The target is a DUF3783 domain-containing protein from Bacillota, or possibly one domain of it.

Target sequence: MNAKLIIYRKEKIQNYESLKQLCLLMNIEIILLNEQMTQNKVKDILNKKIKKTKKNNLEAAVVVFSNVASLQMDQILSKLKNNSTLCLKAVVTATNYNWTFEKLVLHLLEEYQKNK

Starting binder sequence: MKSLAEIVADFDENLKDGKPFGEALREFAENLAKLPGDKEELAEEAGEAFAEIYQKNRKRLGGSDAWFMSKETLREMGKRAFREAAEKREKERQ

Structure prediction before any mutation:
Amino acid sequence: MNAKLIIYRKEKIQNYESLKQLCLLMNIEIILLNEQMTQNKVKDILNKKIKKTKKNNLEAAVVVFSNVASLQMDQILSKLKNNSTLCLKAVVTATNYNWTFEKLVLHLLEEYQKNK
Amino acid sequence: MKSLAEIVADFDENLKDGKPFGEALREFAENLAKLPGDKEELAEEAGEAFAEIYQKNRKRLGGSDAWFMSKETLREMGKRAFREAAEKREKERQ
């Protein structure tokens, strides 16, 4: 199983170029999403079955880890640590694998607001 | 041999003392993998303990309020770290 990183709004990630190089070295595939892809299911994004969907501009950068080892994840998180804008992070789970990416992000935003 | 409670307390102390996050997580998971008992139960406990302690230390670990991970994600990270440590330990004993 290939390790993958789903990234939404890479332009909001200050260390994106460094993150990109790290993923390349670790053989982690980056899948970039734009605002016309947010209603695809996570499972379909991971399988590269992405369809153009209704434009919806979500207000946060998002990084989703799929099949990434704990040490690799720690290194990637280190690159994201000092990001100046909100960067939501998630791991693919059996629960969220079947959600749309939009639903995952709204769920993360809701939990973020409750834990401020 | 450390108990579960001692392993959890050590992890919390390591984060409070500024130990690098990856190192602290690895030690936590390795120590849990040495405990006797059902591996699935230990994995669940690792996930819950990790999520609780991470959120308690969130601002130190994240560097800013802009950085956030859900409790579900944190549980999965803890479970995964434990399972990786347990698998590694099993291979080393063969």

All structures and binding outcomes here are computational predictions, and none has been measured in an experiment.

## Variant 1: G62Y, W67F

For the G62Y and W67F variant, binding to the target probably stays about the same. Both mutations lie in a binder loop. Neither the starting design nor the variant settles reliably on the target, so there are no contacts to compare. The starting design remains the reference.

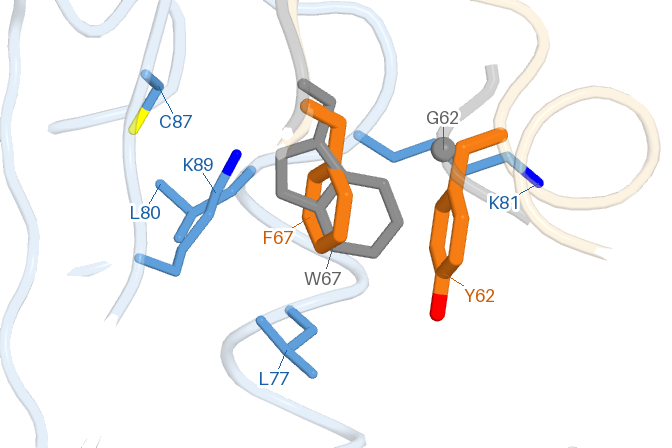
W67F and G62Y near target L77, L80, K81, C87 and K89, with old side chains in gray, new ones in orange and target residues in blue. The close-ups each come from a single predicted structure, whose polar contacts are dashed; only those that persist from model to model count as bonds in the text.

## Variant 2: S70P, T73S

S70P with T73S is predicted to be a strongly affinity-enhancing change. The binder now takes a defined position, with loop residue P70 against target L108. S73, in helix 4, sits against target A90 and V91 and hydrogen-bonds to the V91 backbone. Proline may stiffen the approach to the helix while the small serine fits close to the target strand, though their contributions cannot be separated. This variant becomes the reference.

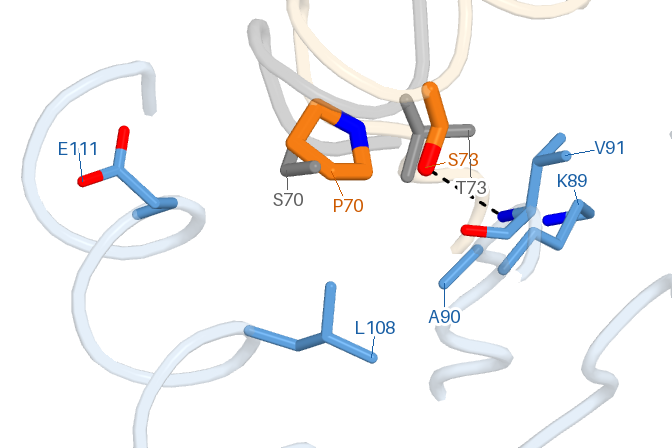
T73S and S70P beside target K89, A90, V91, L108 and E111.

## Variant 3: G62D, S73V, R80S

The thing to know about G62D, S73V and R80S is that together they are expected to weaken the interaction greatly. Valine has no hydroxyl, and position 73 loses its hydrogen bond to target V91. Further along helix 4, S80 touches target S70 but gives up arginine's bonds to target N67 and the V68 backbone. Loop position 62 stays marginal, so the lost polar contacts are the likelier cause.

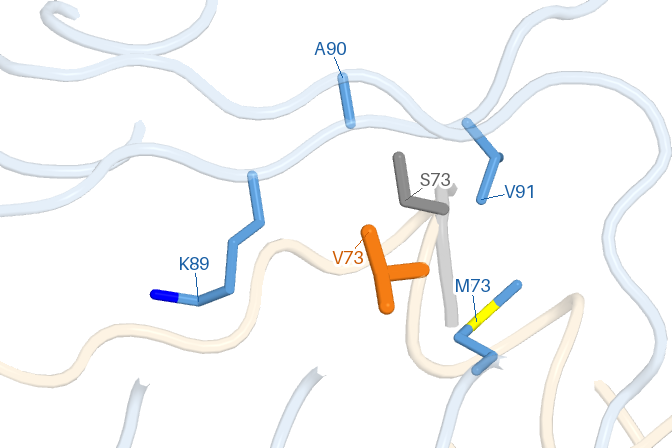
S73V among target M73, K89, A90 and V91.

## Variant 4: M69Y, E84Y

With M69Y and E84Y present, the binder's predicted hold loosens sharply. In the reference, loop residue M69 lies against target L77 and K89, and E84 in helix 4 against target A69. The variant has no dependable placement. A tyrosine hydroxyl may be unwelcome in the largely nonpolar site around position 69, but E84Y could equally be responsible.

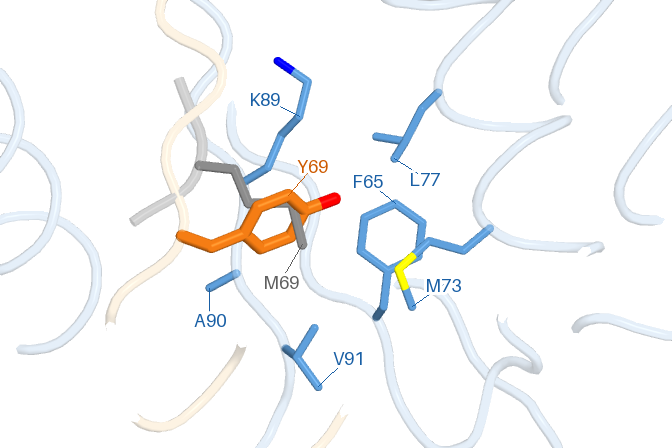
M69Y with target F65, M73, L77, K89, A90 and V91.

## Variant 5: L25N, P70R

With L25N and P70R, the modelled association deteriorates markedly. R70 keeps contact with target L108 and adds a salt bridge to target E111, while position 25 in helix 2 stays peripheral. However, the binder shifts, its E72 loses a hydrogen bond to target H107, and its M77 leaves target S70. The new charge pair apparently does not make up for the other changes.

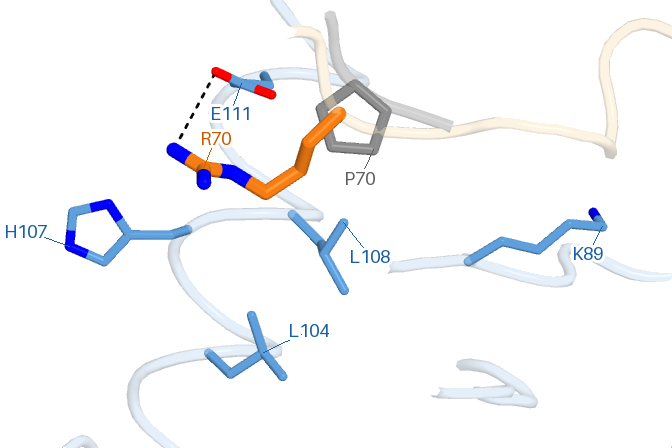
P70R near target K89, H107, L108 and E111.

## Variant 6: R26W, A66M, P70M

With R26W, A66M and P70M, binding probably persists about unchanged. W26 in helix 2 rests more fully on target L71 than arginine does. Loop residue M66 keeps the backbone bond to target C87 and reaches T85 and L86. M70 still meets target L108 and adds a backbone bond to K89, suggesting that another nonpolar residue can stand in for proline. Gains may be offset as binder E72 and M77 lose target H107 and S70, respectively. The reference stays.

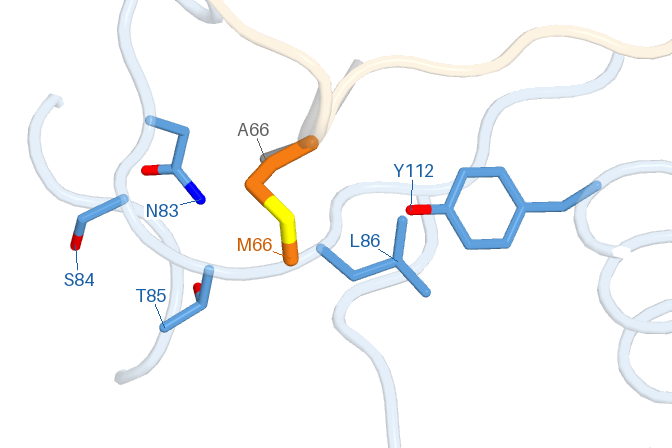
A66M alongside target T85, L86 and Y112.

## Variant 7: R26K, M77H

R26K with M77H is computed to reduce affinity substantially. M77 in helix 4 spreads across target S70, M73, D74 and L77, whereas histidine reaches only S70 and M73. K26 loses arginine's faint contact with target L71. A shorter, polar ring probably covers this partly hydrophobic surface less well than flexible methionine.

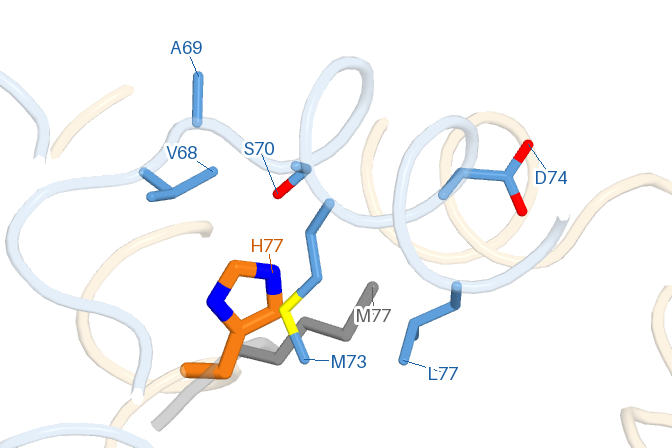
M77H facing target S70, M73, D74 and L77.

## Variant 8: S73W, E84I

S73W and E84I together are predicted to weaken the interaction severely. The binder no longer docks convincingly, leaving no counterpart to the contacts of S73 with target A90 and V91, or of E84 with target A69. Tryptophan is plausibly too large for the space serine occupies, although E84I may contribute.

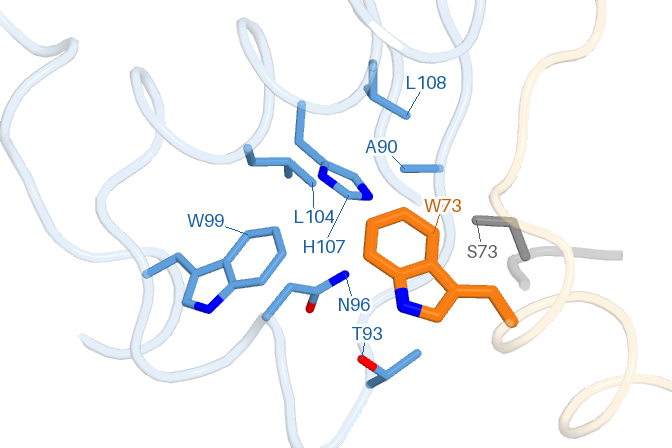
S73W near target A90, T93, W99, L104 and L108.

## Variant 9: F21K, Y54W, L61Y

Given F21K, Y54W and L61Y, the binder's grip is expected to hold roughly steady. In helix 2, K21 only grazes target D74, which phenylalanine lies against, and forms no salt bridge. In helix 3, W54 makes fuller contact with target L77, while position 61 remains at the fringe of target K81. Binder G22 gains a backbone bond to target D74, but the loop loses those to target C87 and K89. The exchange appears even, and the reference is kept.

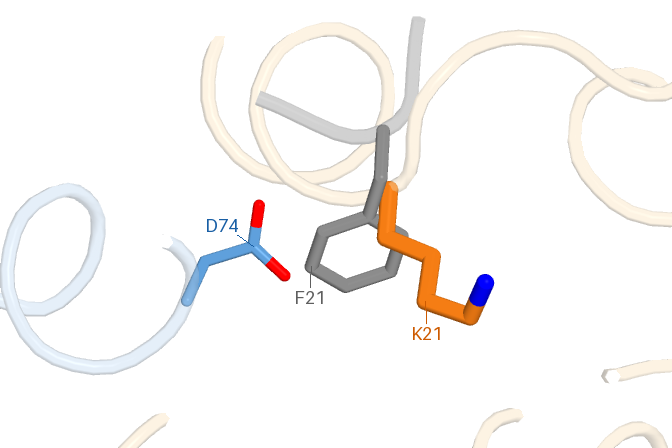
F21K next to target D74.

## Variant 10: G22A, E76R

With G22A and E76R, the predicted association falls off steeply, and the binder's position becomes uncertain. In the reference, G22 in helix 2 skims target L71 and D74, and E76 in helix 4 lies over target V91 and T93. An added methyl could obstruct the close approach of helix 2, or the longer, oppositely charged arginine could disturb helix 4.

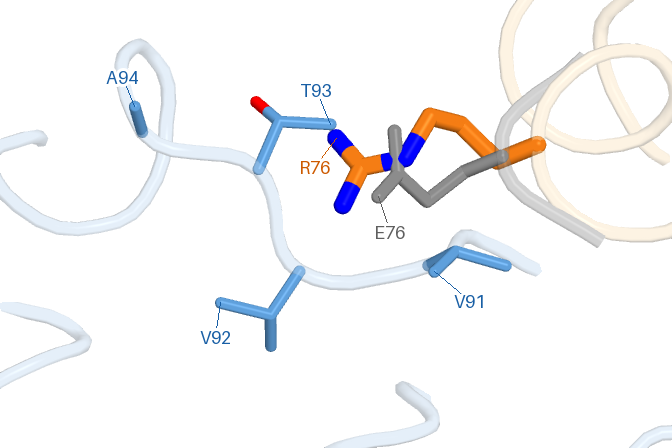
E76R beside target V91, V92, T93 and A94.

## Variant 11: F21I, P70S, S73T

For the F21I, P70S and S73T variant, binding probably deteriorates a great deal. Positions 70 and 73 return to their starting residues. T73 retains serine's contacts, including the bond to the target V91 backbone, but S70 only brushes target K89, L108 and E111. I21 has little contact with target D74. Losing proline's nonpolar fit against target L108 is a plausible cause, though it is not tested alone.

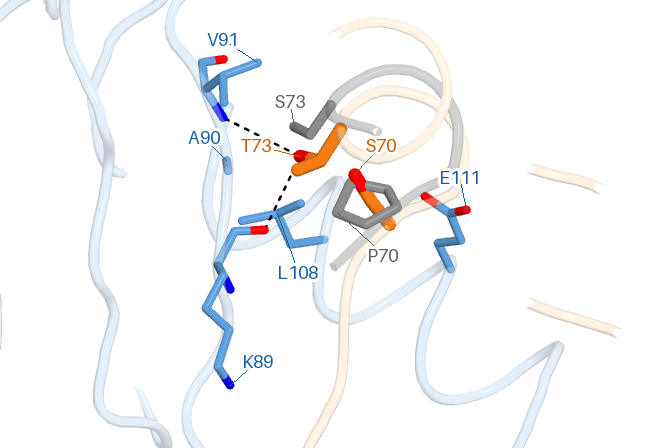
S73T and P70S with target K89, A90, V91, L108 and E111.

## Variant 12: F68Y, R80W

F68Y with R80W is a strongly affinity-reducing change in the prediction. In the loop, Y68 keeps phenylalanine's contacts with target L88, E111 and Y112, and adds hydrogen bonds to N115 and the C87 backbone. W80 finds no lasting partner, giving up arginine's contacts with target N67, V68 and A69. Binder M77 and A81 also lose their backbone bonds to target S70, so the damage appears to lie along helix 4.

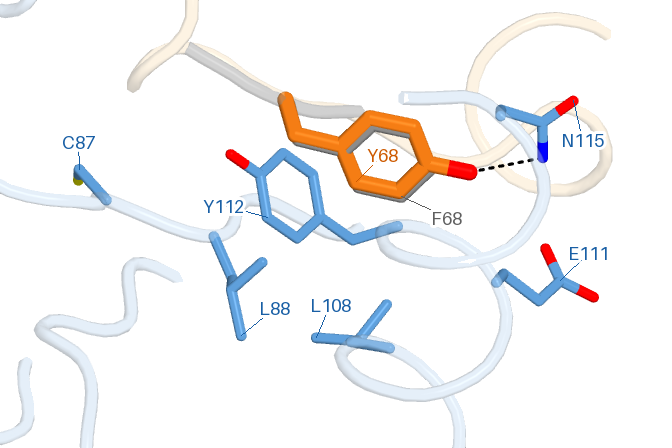
F68Y among target C87, L88, E111, Y112 and N115.

## Variant 13: F21T, M69R

F21T and M69R are expected to weaken the interaction considerably. No reliable complex emerges to replace the one in which binder F21 meets target D74 and binder M69 meets target L77 and K89. Arginine would put a positive charge beside that leucine and lysine, a likely mismatch, though F21T may share the blame.

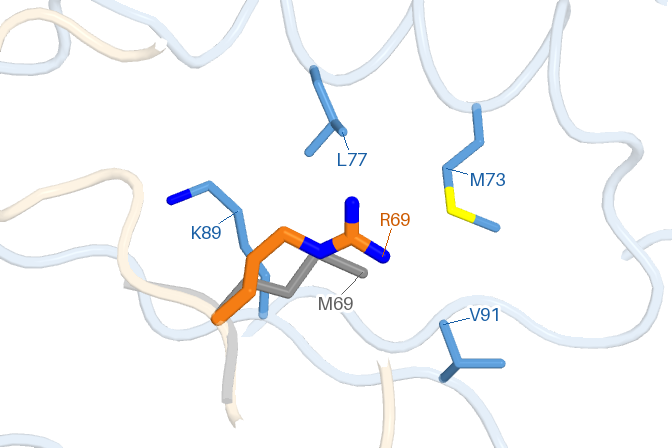
M69R near target M73, L77, K89 and V91.

## Variant 14: F68W, M69F, R80N

With F68W, M69F and R80N in place, the modelled hold stays about level. F69 extends methionine's contacts with target L77 and K89 to include F65 and A90. W68 keeps target E111 and Y112 and gains L108, but loses L88, N115 and the backbone bond to K89. N80 loses arginine's target contacts. A better-filled site at position 69 may be compensating for these losses. The reference is unchanged.

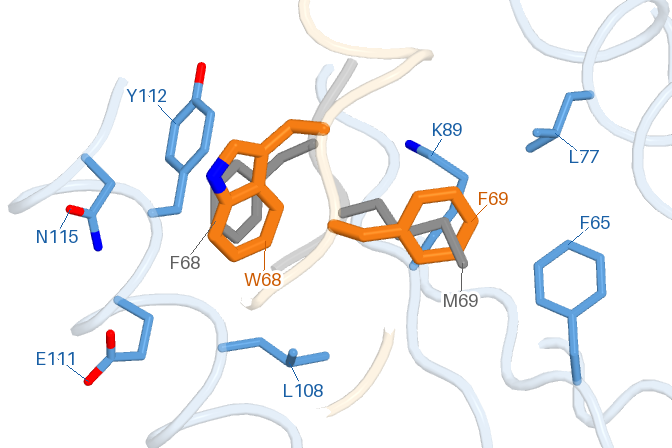
F68W and M69F with target F65, L77, K89, L108, E111 and Y112.

## Variant 15: L25K, R26I, M69E

With L25K, R26I and M69E, the computed association becomes much poorer. Helix 2 gains contacts: K25 hydrogen-bonds to target S70 and forms a salt bridge with D74, and I26 rests on target L71. E69, however, loses target L77 and stays against K89 without forming a salt bridge. This suggests that nonpolar coverage at position 69 matters more than the added charge pair.

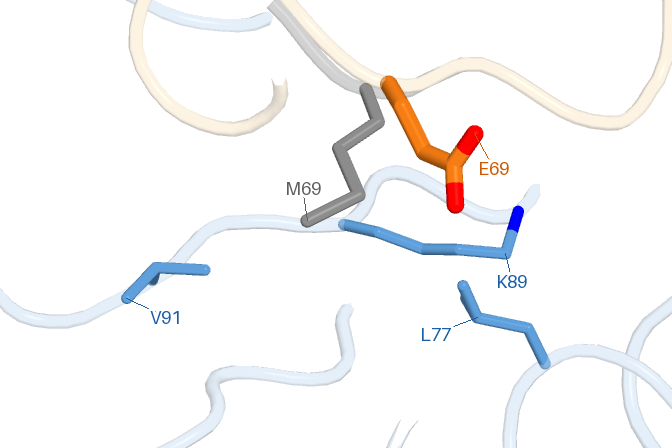
M69E beside target L77, K89 and V91.

## Variant 16: R80N, A81Q

For the R80N and A81Q variant, binding is probably far weaker. N80 again fails to reach the target residues that arginine engages. Q81 hydrogen-bonds to target S70, as the alanine backbone does in the reference, but binder M77 slips off target S70 and L77. Since variant 14 accommodates R80N, either its loop mutations offset a cost or A81Q does much of the harm here.

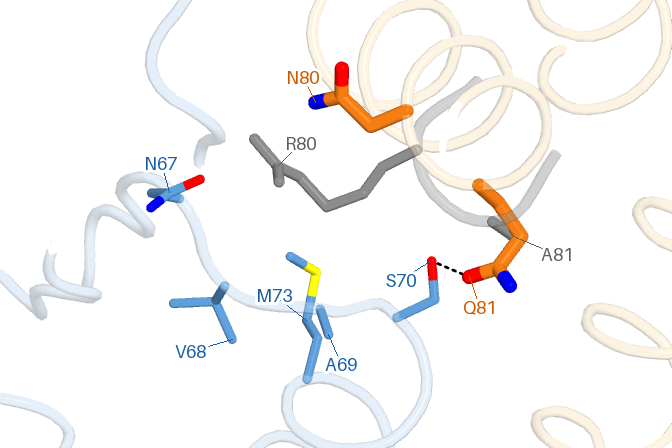
R80N and A81Q near target N67, V68, A69 and S70.

## Variant 17: E72Y, E84Q

E72Y with E84Q is predicted to lower affinity sharply. In the reference, E72 in helix 4 hydrogen-bonds to target H107 and E84 touches target A69, whereas the variant has no trustworthy binding arrangement. Tyrosine may crowd the site. Yet every variant that replaces E84 loses its placement, so even the conservative E84Q cannot be assumed harmless.

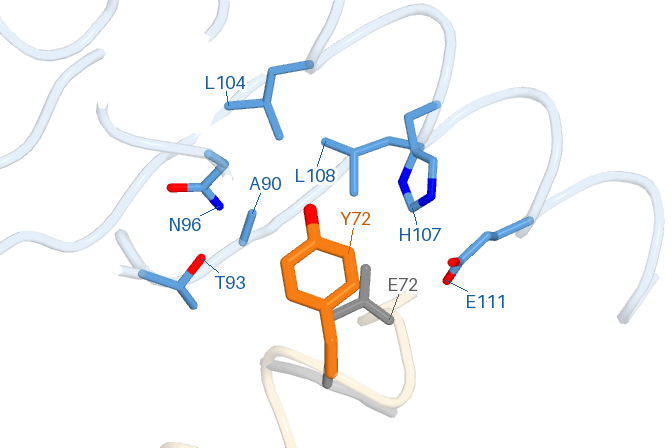
E72Y near target T93, L104, H107 and L108.

## Variant 18: F21I, A66E, M69F

F21I, A66E and M69F together are predicted to strengthen the interaction greatly. F69 again contacts target F65, L77, K89 and A90, this time with binder F68 and R80 retained. E66 trades alanine's backbone bond to target C87 for one to K89, lies against target K81 and hydrogen-bonds to the N82 backbone.

The binder shifts, and the backbone of I21 now bonds to target D74, where phenylalanine only rested. Binder G22 adds backbone bonds to target S70 and D74. Binder F68 loses target N115 and its backbone bond to K89. Fuller hydrophobic contact and a better-seated helix 2 probably outweigh these losses, though no mutation can be credited alone. This variant becomes the reference.

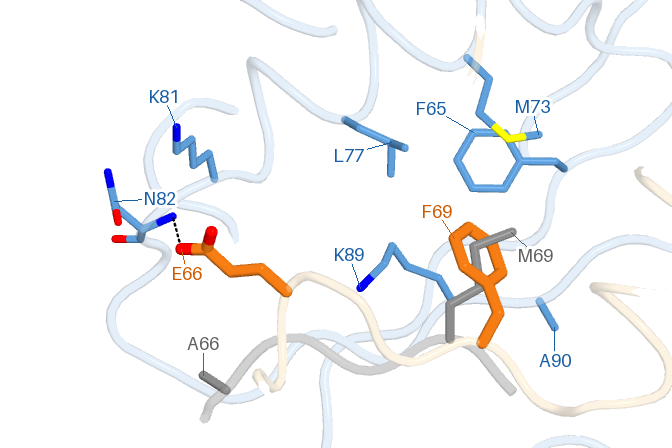
M69F and A66E with target F65, L77, K81, N82, K89 and A90.

## The resulting design

Variant 18 is the best design overall, carrying F21I, A66E, M69F, S70P and T73S. It is predicted to bind far better than the starting design, with a confidently modelled interface.

Final binder sequence: MKSLAEIVADFDENLKDGKPIGEALREFAENLAKLPGDKEELAEEAGEAFAEIYQKNRKRLGGSDEWFFPKESLREMGKRAFREAAEKREKERQ

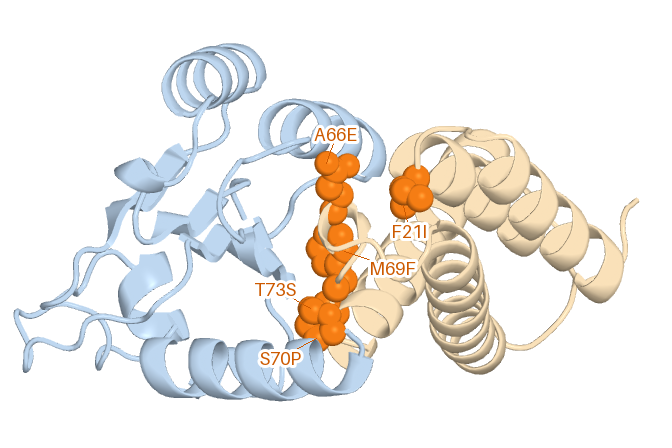
The whole final complex, with the target in pale blue, the binder in pale orange and side chains that differ from the start as orange spheres.

## What the target wants

The predictions favor a nonpolar binder loop at positions 68 to 70. F68 covers target L88, E111 and Y112, F69 fills the site formed by target F65, L77, K89 and A90, and P70 meets target L108. Methionine appears tolerable at 70. Just before this stretch, binder D65 and E66 supply hydrogen bonds to target Y112 and N82, respectively.

Along helix 4, they favor a small hydroxyl side chain at 73, best represented by serine, bonding to the target V91 backbone. Binder E72 and E76 lie by target T93, flexible M77 covers target M73 and V91, and R80 is long enough to bond to target N67. At the start of helix 2, the backbone of residues 21 to 23 engages target D74, so G22 is worth keeping.

The predictions disfavor variants with charge or tyrosine at 69, arginine or serine at 70, valine or tryptophan at 73, histidine at 77, or a replacement for E84. New salt bridges do not rescue the variants that form them. Because every variant combines mutations, these preferences at individual positions remain inferences.